The chemical problem at this site is to cover greasy side chains while satisfying the polar groups among them. The target, a thioredoxin-like fold domain-containing protein from Clostridia, presents a short helix and a loop rich in isoleucine, leucine and methionine, with exposed backbone and lysines nearby. The binder is a nanobody. All structures and binding effects here are computed, and only experiments could confirm them.

Target sequence: MNIKVLGSGCMKCNKLEELVKEVVGEMGVDAKIEKITDIKEIAKTGILMTPGLVIDNEVKASGKLPSKAEVTQMITSVLAK

Starting nanobody: QVQLQESGGGLVQAGGSLRLSCAASGTNISIYNAGWYRQAPGKEREFVAAIFSVGVISYADSVKGRFTISRDNAKNTVYLQMNSLKPEDTAVYYCAVARYDEDDDEPLLYWGQGTQVTVSS

Folding the sequences together gives this model.
């Protein structure tokens, strides 16, 4: 599972990265977590507003900080594939 | 009250060109990141092109070299020049603008209503 946290160092972006690490750790999921700060790479994902959350190449959130429950559901739905 | 109005869509033969316009009102478009997206029936909406307020431009691989995004601050308008059109480009095209804000409490994302582009073979 590949998780990309998109942001250029904003407060919400940092909180999202921490939240993702917390959820992955609690679920015991084997995931590669990568922070993407290059605005050109962020633009390629098709989001216009950070923070962004991409799981296995699918945009899950843009421009908001999802709740812990929402992040857990996103990861669970990807695992159920 | 930010409003976006797309125009310039229509029916065009393969190999032809169209220029889409996204006219903004209620704000200065130059402070926003802007993008074009498209959705064909029965498919997910996909990214086409973006121009960020800081001048960074990006394109989807499927349109790179054929489409050009630009902005005219005097007309408060974002454009998508579409050249060498293919039937696969047939979709409803939407413009969107968003403001990058490190401390914003509310999302600042606005969408247009969409304009149909149909490319015949």
């Amino acid at each position: 599972m590949n998780i990309k946290v998109l942001g250029s160092g904003c407060m919400k972006c940092n909180k999202l990265e921490e939240l993702v690490k917390e959820v992955v750790g609690e679920m015991g999921v084997d995931a590669k977590i990568e922070k993407i700060t290059d605005i050109k790479e962020i633009a390629k994902t098709g989001i216009l507003m950070t923070p962004g959350l991409v799981i296995d190449n699918e945009v899950k959130a843009s421009g908001k900080l999802p709740s812990k429950a929402e992040v857990t559901q996103m990861i669970t739905s990807v695992l159920a594939k | 009250q930010v409003q976006l109005q797309e125009s310039g869509g229509g029916l065009v033969q393969a190999g032809g060109s169209l220029r889409l316009s996204c006219a903004a009102s209620g704000t200065n478009i130059s402070i926003y990141n802007a993008g074009w997206y498209r959705q064909a029936p029965g498919k997910e909406r996909e990214f086409v092109a973006a121009i960020f307020s800081v001048g960074v431009i990006s394109y989807a691989d499927s349109v790179k070299g054929r489409f050009t995004i630009s902005r005219d601050n005097a007309k408060n308008t974002v454009y998508l020049q579409m050249n060498s059109l293919k039937p696969e480009d047939t979709a409803v095209y939407y413009c969107a603008v968003a403001r990058y804000d490190e401390d914003d409490d509310e999302p600042l994302l606005y969408w247009g209503q969409g304009t149909q582009v149909t490319v015949s073979s």

Residues are numbered sequentially along each chain, not by an antibody scheme. Initially, the nanobody's Asn33 and Tyr37 hydrogen-bond to the backbone of target Leu48 and Gly46, respectively. Its CDR2 loop lies against target Ile39, Lys40 and Ala43, while CDR3 reaches Leu48, Met49, Thr50 and Lys12. Each mutant changes the nanobody and is compared with the baseline, the best design so far.

## Position 107

Proline 107 to tyrosine is predicted to diminish binding. This CDR3 proline only grazes target Met49 and Gly63. The mutant has no reliable pose, so contacts cannot explain the loss.

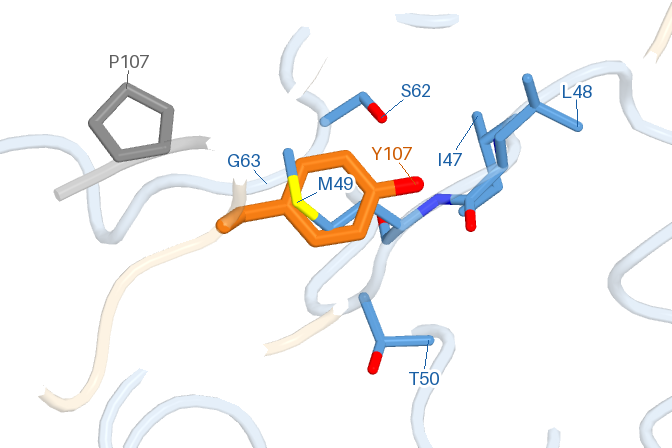
Proline 107 to tyrosine, overlaid on the baseline pose near target Met49 and Gly63, with the old side chain gray, the new one orange and target residues blue. Dashes in these pictures mark polar contacts in a single prediction; the text follows the consensus of the predictions, so the two can differ.

## Position 35

With glycine 35 to glutamate, predicted affinity falls. The CDR1 glycine just brushes target Leu48, and the mutant cannot be placed with confidence. A carboxylate is probably a poor neighbour for that leucine.

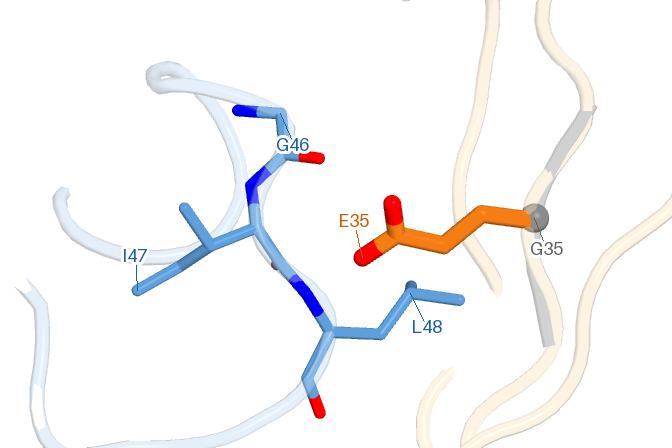
Glycine 35 to glutamate, overlaid on the baseline pose near target Gly46, Ile47 and Leu48.

## Positions 35 and 104

Glycine 35 to tyrosine with aspartate 104 to glutamate gives a predicted loss, again without a dependable pose. In CDR3, Asp104 bonds to target Lys12 through its own backbone, which glutamate also has. Crowding at 35 therefore seems the likelier cause, though the changes are not separated.

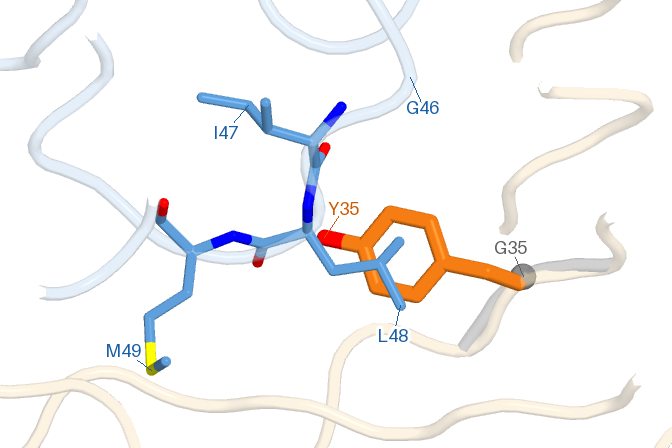
Glycine 35 to tyrosine, overlaid on the baseline pose near target Gly46 through Met49.

## Position 102

Glutamate 102 to aspartate is predicted to be tolerated, leaving binding about level. This CDR3 residue trades faint contact with target Cys10 and Met11 for faint contact with Cys10 and Lys12. The baseline keeps glutamate.

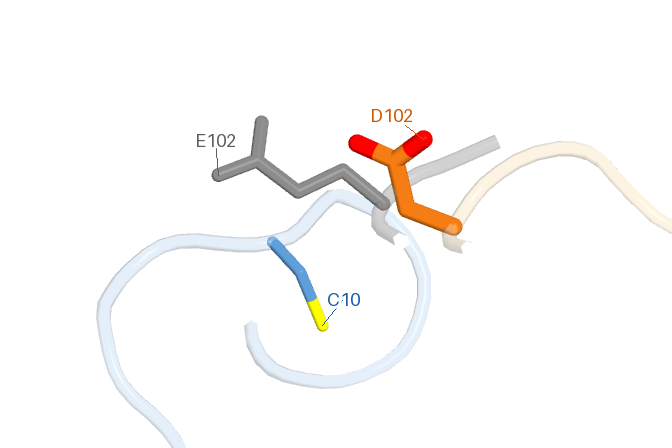
Glutamate 102 to aspartate beside target Cys10.

## Positions 35 and 98

Glycine 35 to tryptophan plus alanine 98 to tryptophan is predicted to be damaging. Ala98, in CDR3, sits against target Leu48 and Met49, and Gly35 also borders Leu48. No convincing pose emerges, perhaps because there is too little room for one or both indoles.

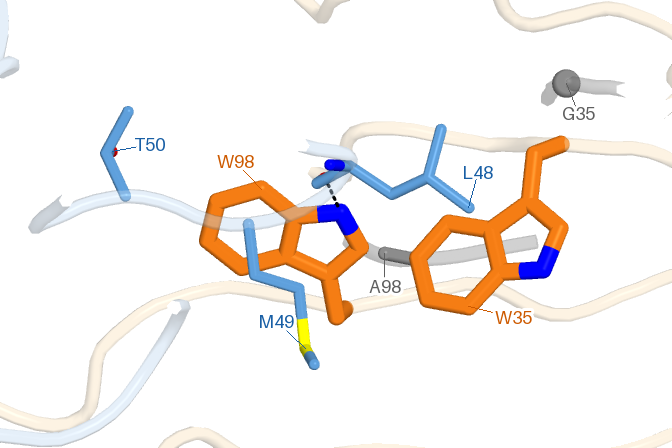
Glycine 35 and alanine 98, each changed to tryptophan, near target Leu48, Met49 and Thr50.

## Positions 33 and 100

For asparagine 33 to phenylalanine with tyrosine 100 to leucine, predicted affinity falls and the pose becomes uncertain. Asn33 both rests on target Leu48 and bonds to its backbone, while Tyr100 leans on target Thr50. Phenylalanine cannot replace the amide's hydrogen bond, but either change could be responsible.

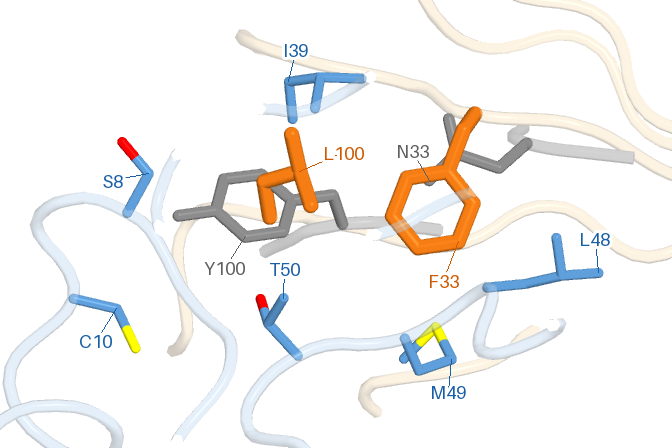
Asparagine 33 to phenylalanine and tyrosine 100 to leucine near target Ile39, Leu48, Met49 and Thr50.

## Position 34

Alanine 34 to glycine leaves predicted binding essentially unchanged. Either residue only skims target Leu48 from CDR1. The nanobody's Asp105 picks up a backbone hydrogen bond to target Lys12 without evident benefit, and the alanine stays.

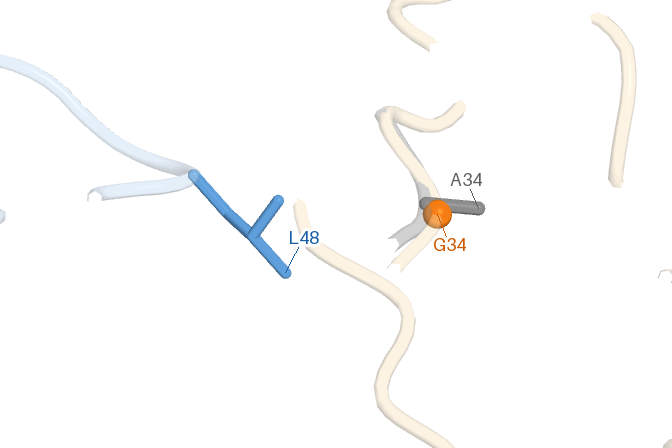
Alanine 34 to glycine beside target Leu48.

## Position 52

Phenylalanine 52 to tyrosine is predicted to boost binding. The CDR2 ring keeps its hold on target Ile39 and Ala43, adds contact with Leu48, and now hydrogen-bonds to the backbone of Ile47. The hydroxyl apparently satisfies a polar group without sacrificing hydrophobic packing. This becomes the baseline.

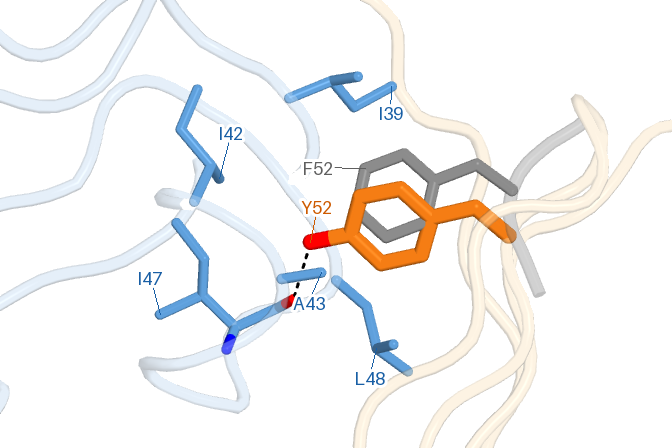
Phenylalanine 52 to tyrosine among target Ile39, Ile42, Ala43, Ile47 and Leu48.

## Position 50

Alanine 50 to leucine brings a predicted gain. Where this CDR2 alanine scarcely reaches target Leu48, leucine nestles against Ala43, Gly46 and Leu48, probably filling a hydrophobic gap. The nanobody's Tyr37 also regains contact with Leu48. The leucine is carried forward.

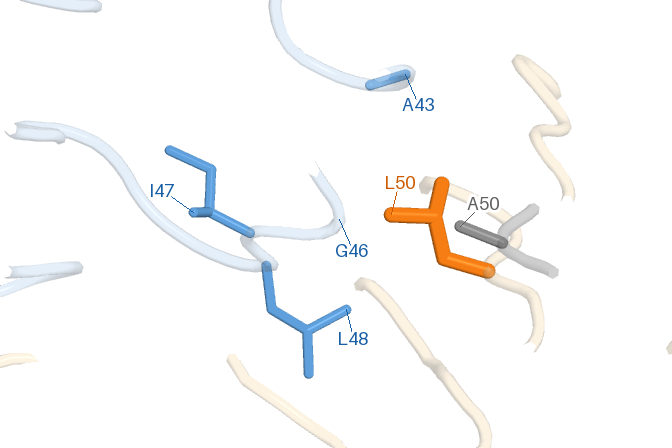
Alanine 50 to leucine beside target Ala43, Gly46, Ile47 and Leu48.

## Position 53

Serine 53 to alanine is predicted to be neutral. Neither side chain makes lasting contact with the target, despite sitting next to Tyr52 in CDR2. The baseline retains serine.

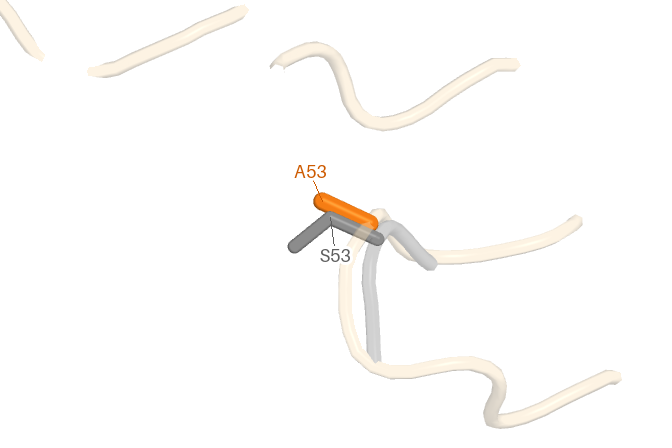
Serine 53 to alanine, with no target residue near enough to draw.

## Positions 35 and 52

Glycine 35 to asparagine with tyrosine 52 to methionine produces a large predicted loss. The nanobody adopts a different pose, with Asn35 against target Leu48 and Met52 only brushing Lys44 and Thr45. The tyrosine's packing and hydrogen bond are gone, a plausible cause, although the asparagine may share the blame.

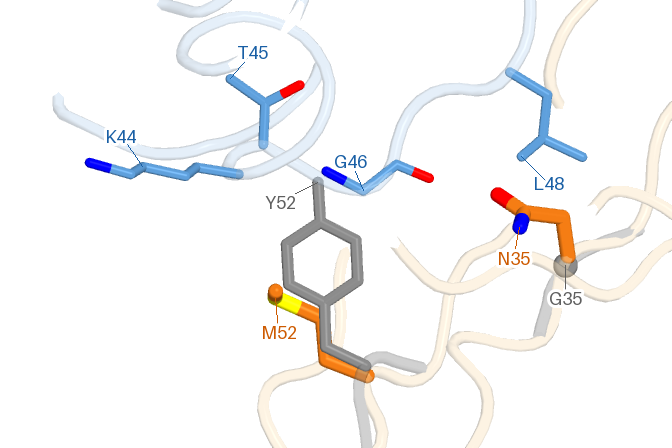
Glycine 35 to asparagine and tyrosine 52 to methionine near target Lys44, Thr45, Gly46 and Leu48, with the old binder overlaid on the new pose.

## Positions 54 and 58

Valine 54 to leucine with serine 58 to tyrosine, both in CDR2, is predicted to diminish binding. Leu54 engages target Ile39 more fully, Tyr58 spans Ala43 and Lys44, and the nanobody's Pro107 reaches target Lys64. However, the hydrogen bond that Ser58 makes in this baseline to the Ala43 backbone disappears, and Leu50 loses target Leu48. The added bulk may unsettle the central fit.

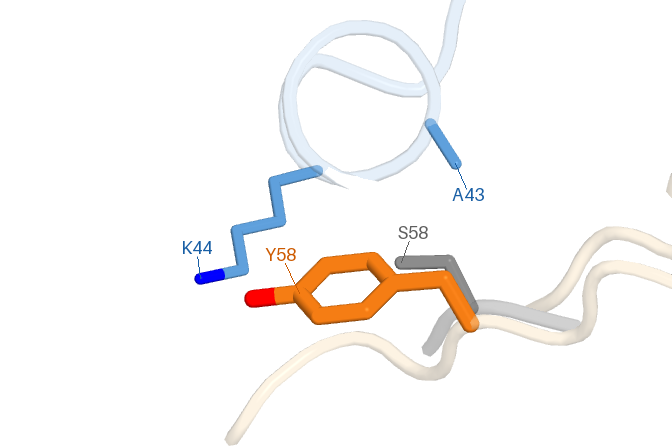
Serine 58 to tyrosine beside target Ala43 and Lys44.

## Positions 58 and 97

With serine 58 to arginine and valine 97 to isoleucine, predicted affinity falls sharply and no trustworthy pose remains. Val97, in CDR3, has only glancing contact with target Leu48. Arginine would put a long, positive side chain against target Ala43 and near Lys44, a possible explanation that this pair cannot isolate.

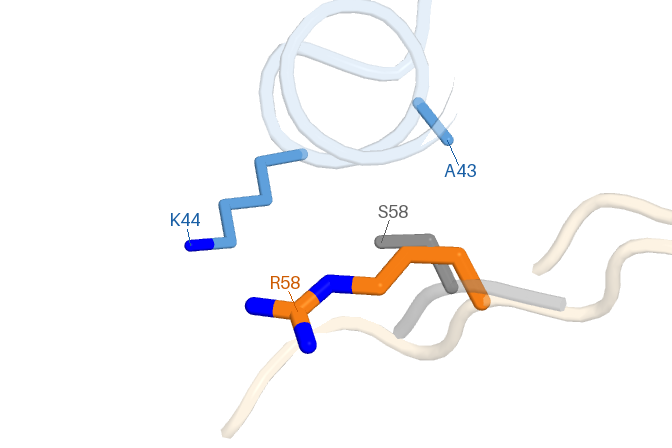
Serine 58 to arginine near target Ala43 and Lys44.

## Positions 58 and 107

Serine 58 to alanine with proline 107 to tyrosine is predicted to be advantageous. Ala58 stays against target Ala43 without the hydrogen bond, so that bond appears dispensable. Pro107 by now rests on target Met49 and Gly63, and tyrosine extends this to Lys12 and Pro51.

The same tyrosine alone was predicted to harm the starting design. Perhaps Tyr52 and Leu50 now steady the nanobody enough to accommodate it, or perhaps Ala58 matters. Both changes enter the baseline.

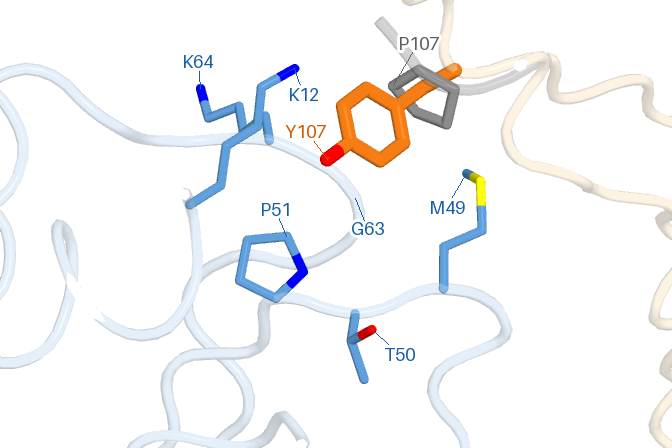
Proline 107 to tyrosine among target Lys12, Met49, Pro51, Gly63 and Lys64.

## Positions 97 and 100

Valine 97 to leucine with tyrosine 100 to arginine yields a predicted gain. Neither residue at 97 holds a steady target contact here. Tyr100 now only grazes target Lys12 and Met49, whereas arginine hydrogen-bonds to the backbone of Thr50 and Gly63. Those bonds plausibly outweigh the like charge of nearby Lys12, though a contribution from Leu97 cannot be excluded.

The nanobody's Tyr107 exchanges target Lys12 and Pro51 for Lys64, and its Ala98 lets go of Met49. Both changes are kept.

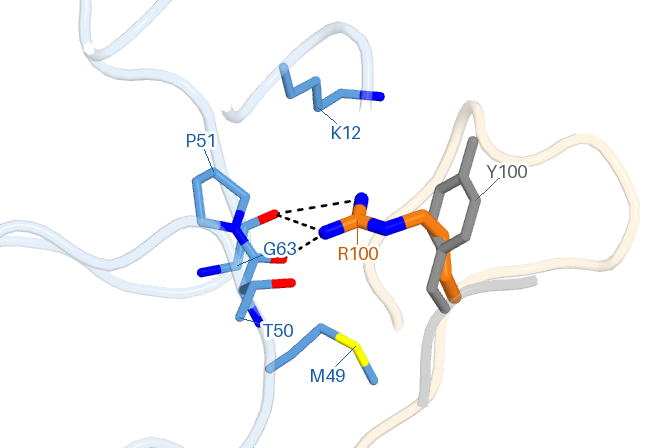
Tyrosine 100 to arginine among target Lys12, Met49, Thr50, Pro51 and Gly63.

## Position 100

Arginine 100 to glutamine is predicted to diminish binding. Glutamine removes the like charge beside target Lys12, but loses both backbone hydrogen bonds and only skims Lys12, Thr50, Pro51 and Gly63. Renewed contact of the nanobody's Ala98 and Leu109 with target Met49 does not compensate. Arginine's reach and hydrogen-bond donors seem to be what count, and it stays.

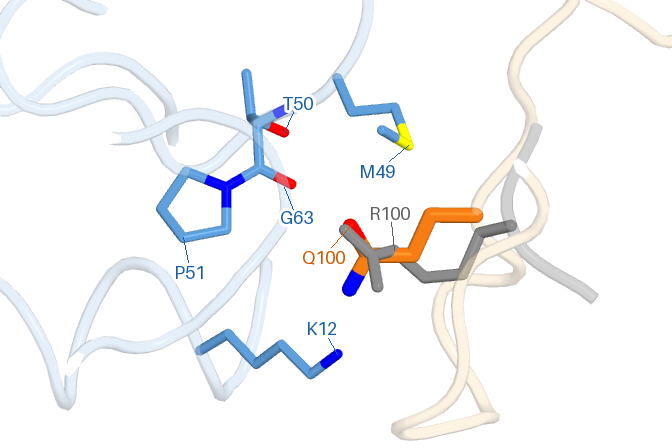
Arginine 100 to glutamine among target Lys12, Thr50, Pro51 and Gly63.

## Position 52

Tyrosine 52 to histidine is predicted to be severely damaging. Histidine retains only target Ile39, giving up Ala43, Leu48 and the bond to the Ile47 backbone. The smaller, more polar ring evidently cannot span this patch, so tyrosine remains.

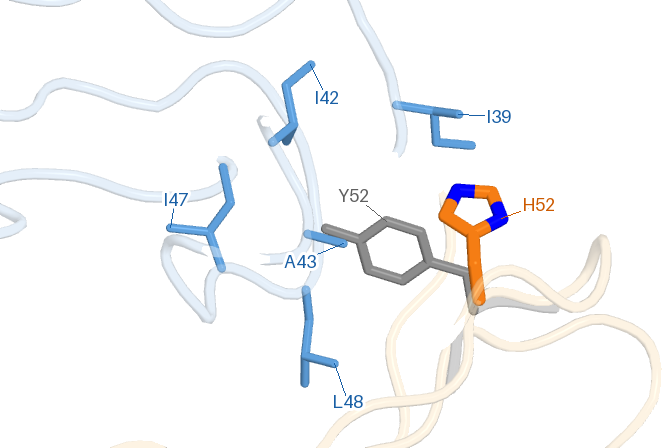
Tyrosine 52 to histidine among target Ile39, Ala43, Ile47 and Leu48.

## What the target wants

The best design carries Leu50, Tyr52, Ala58, Leu97, Arg100 and Tyr107. Its modelled interface is confident, and it is predicted to bind far better than the starting nanobody.

Final nanobody: QVQLQESGGGLVQAGGSLRLSCAASGTNISIYNAGWYRQAPGKEREFVALIYSVGVIAYADSVKGRFTISRDNAKNTVYLQMNSLKPEDTAVYYCALARRDEDDDEYLLYWGQGTQVTVSS

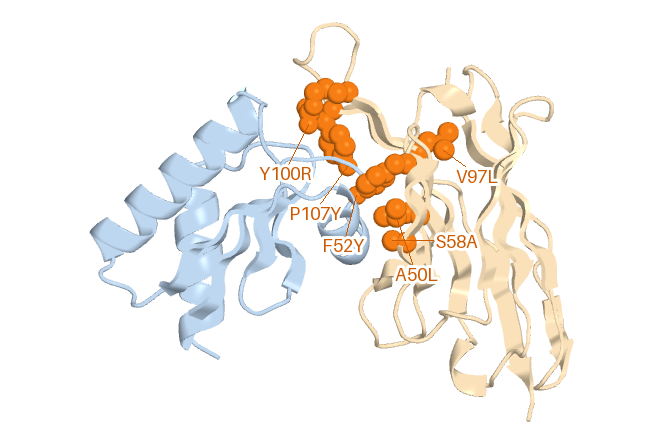
The final complex, with the target pale blue, the nanobody pale orange and side chains that differ from the start as orange spheres.

The predictions favor enclosing target Leu48 while hydrogen-bonding to the backbone around it. On the nanobody, that means tyrosine at 52 to bridge the helix and loop, leucine at 50 to fill the space beside it, and arginine at 100 to reach the backbone of target Thr50 and Gly63. Asn33 and Tyr37 supply further backbone bonds, with Phe47 against target Gly46 and Val56 against Ile39 and Lys40. Tyrosine at 107 suits target Met49, Gly63 and Lys64, but is favored only in company with other changes.

The predictions argue against histidine at 52, glutamine at 100 and any of the tested replacements for Gly35. Small residues look safer at 58 and 98, although larger ones were tried only in pairs. Conservative changes at 34, 53 and 102 offer little, since those positions hardly meet the target.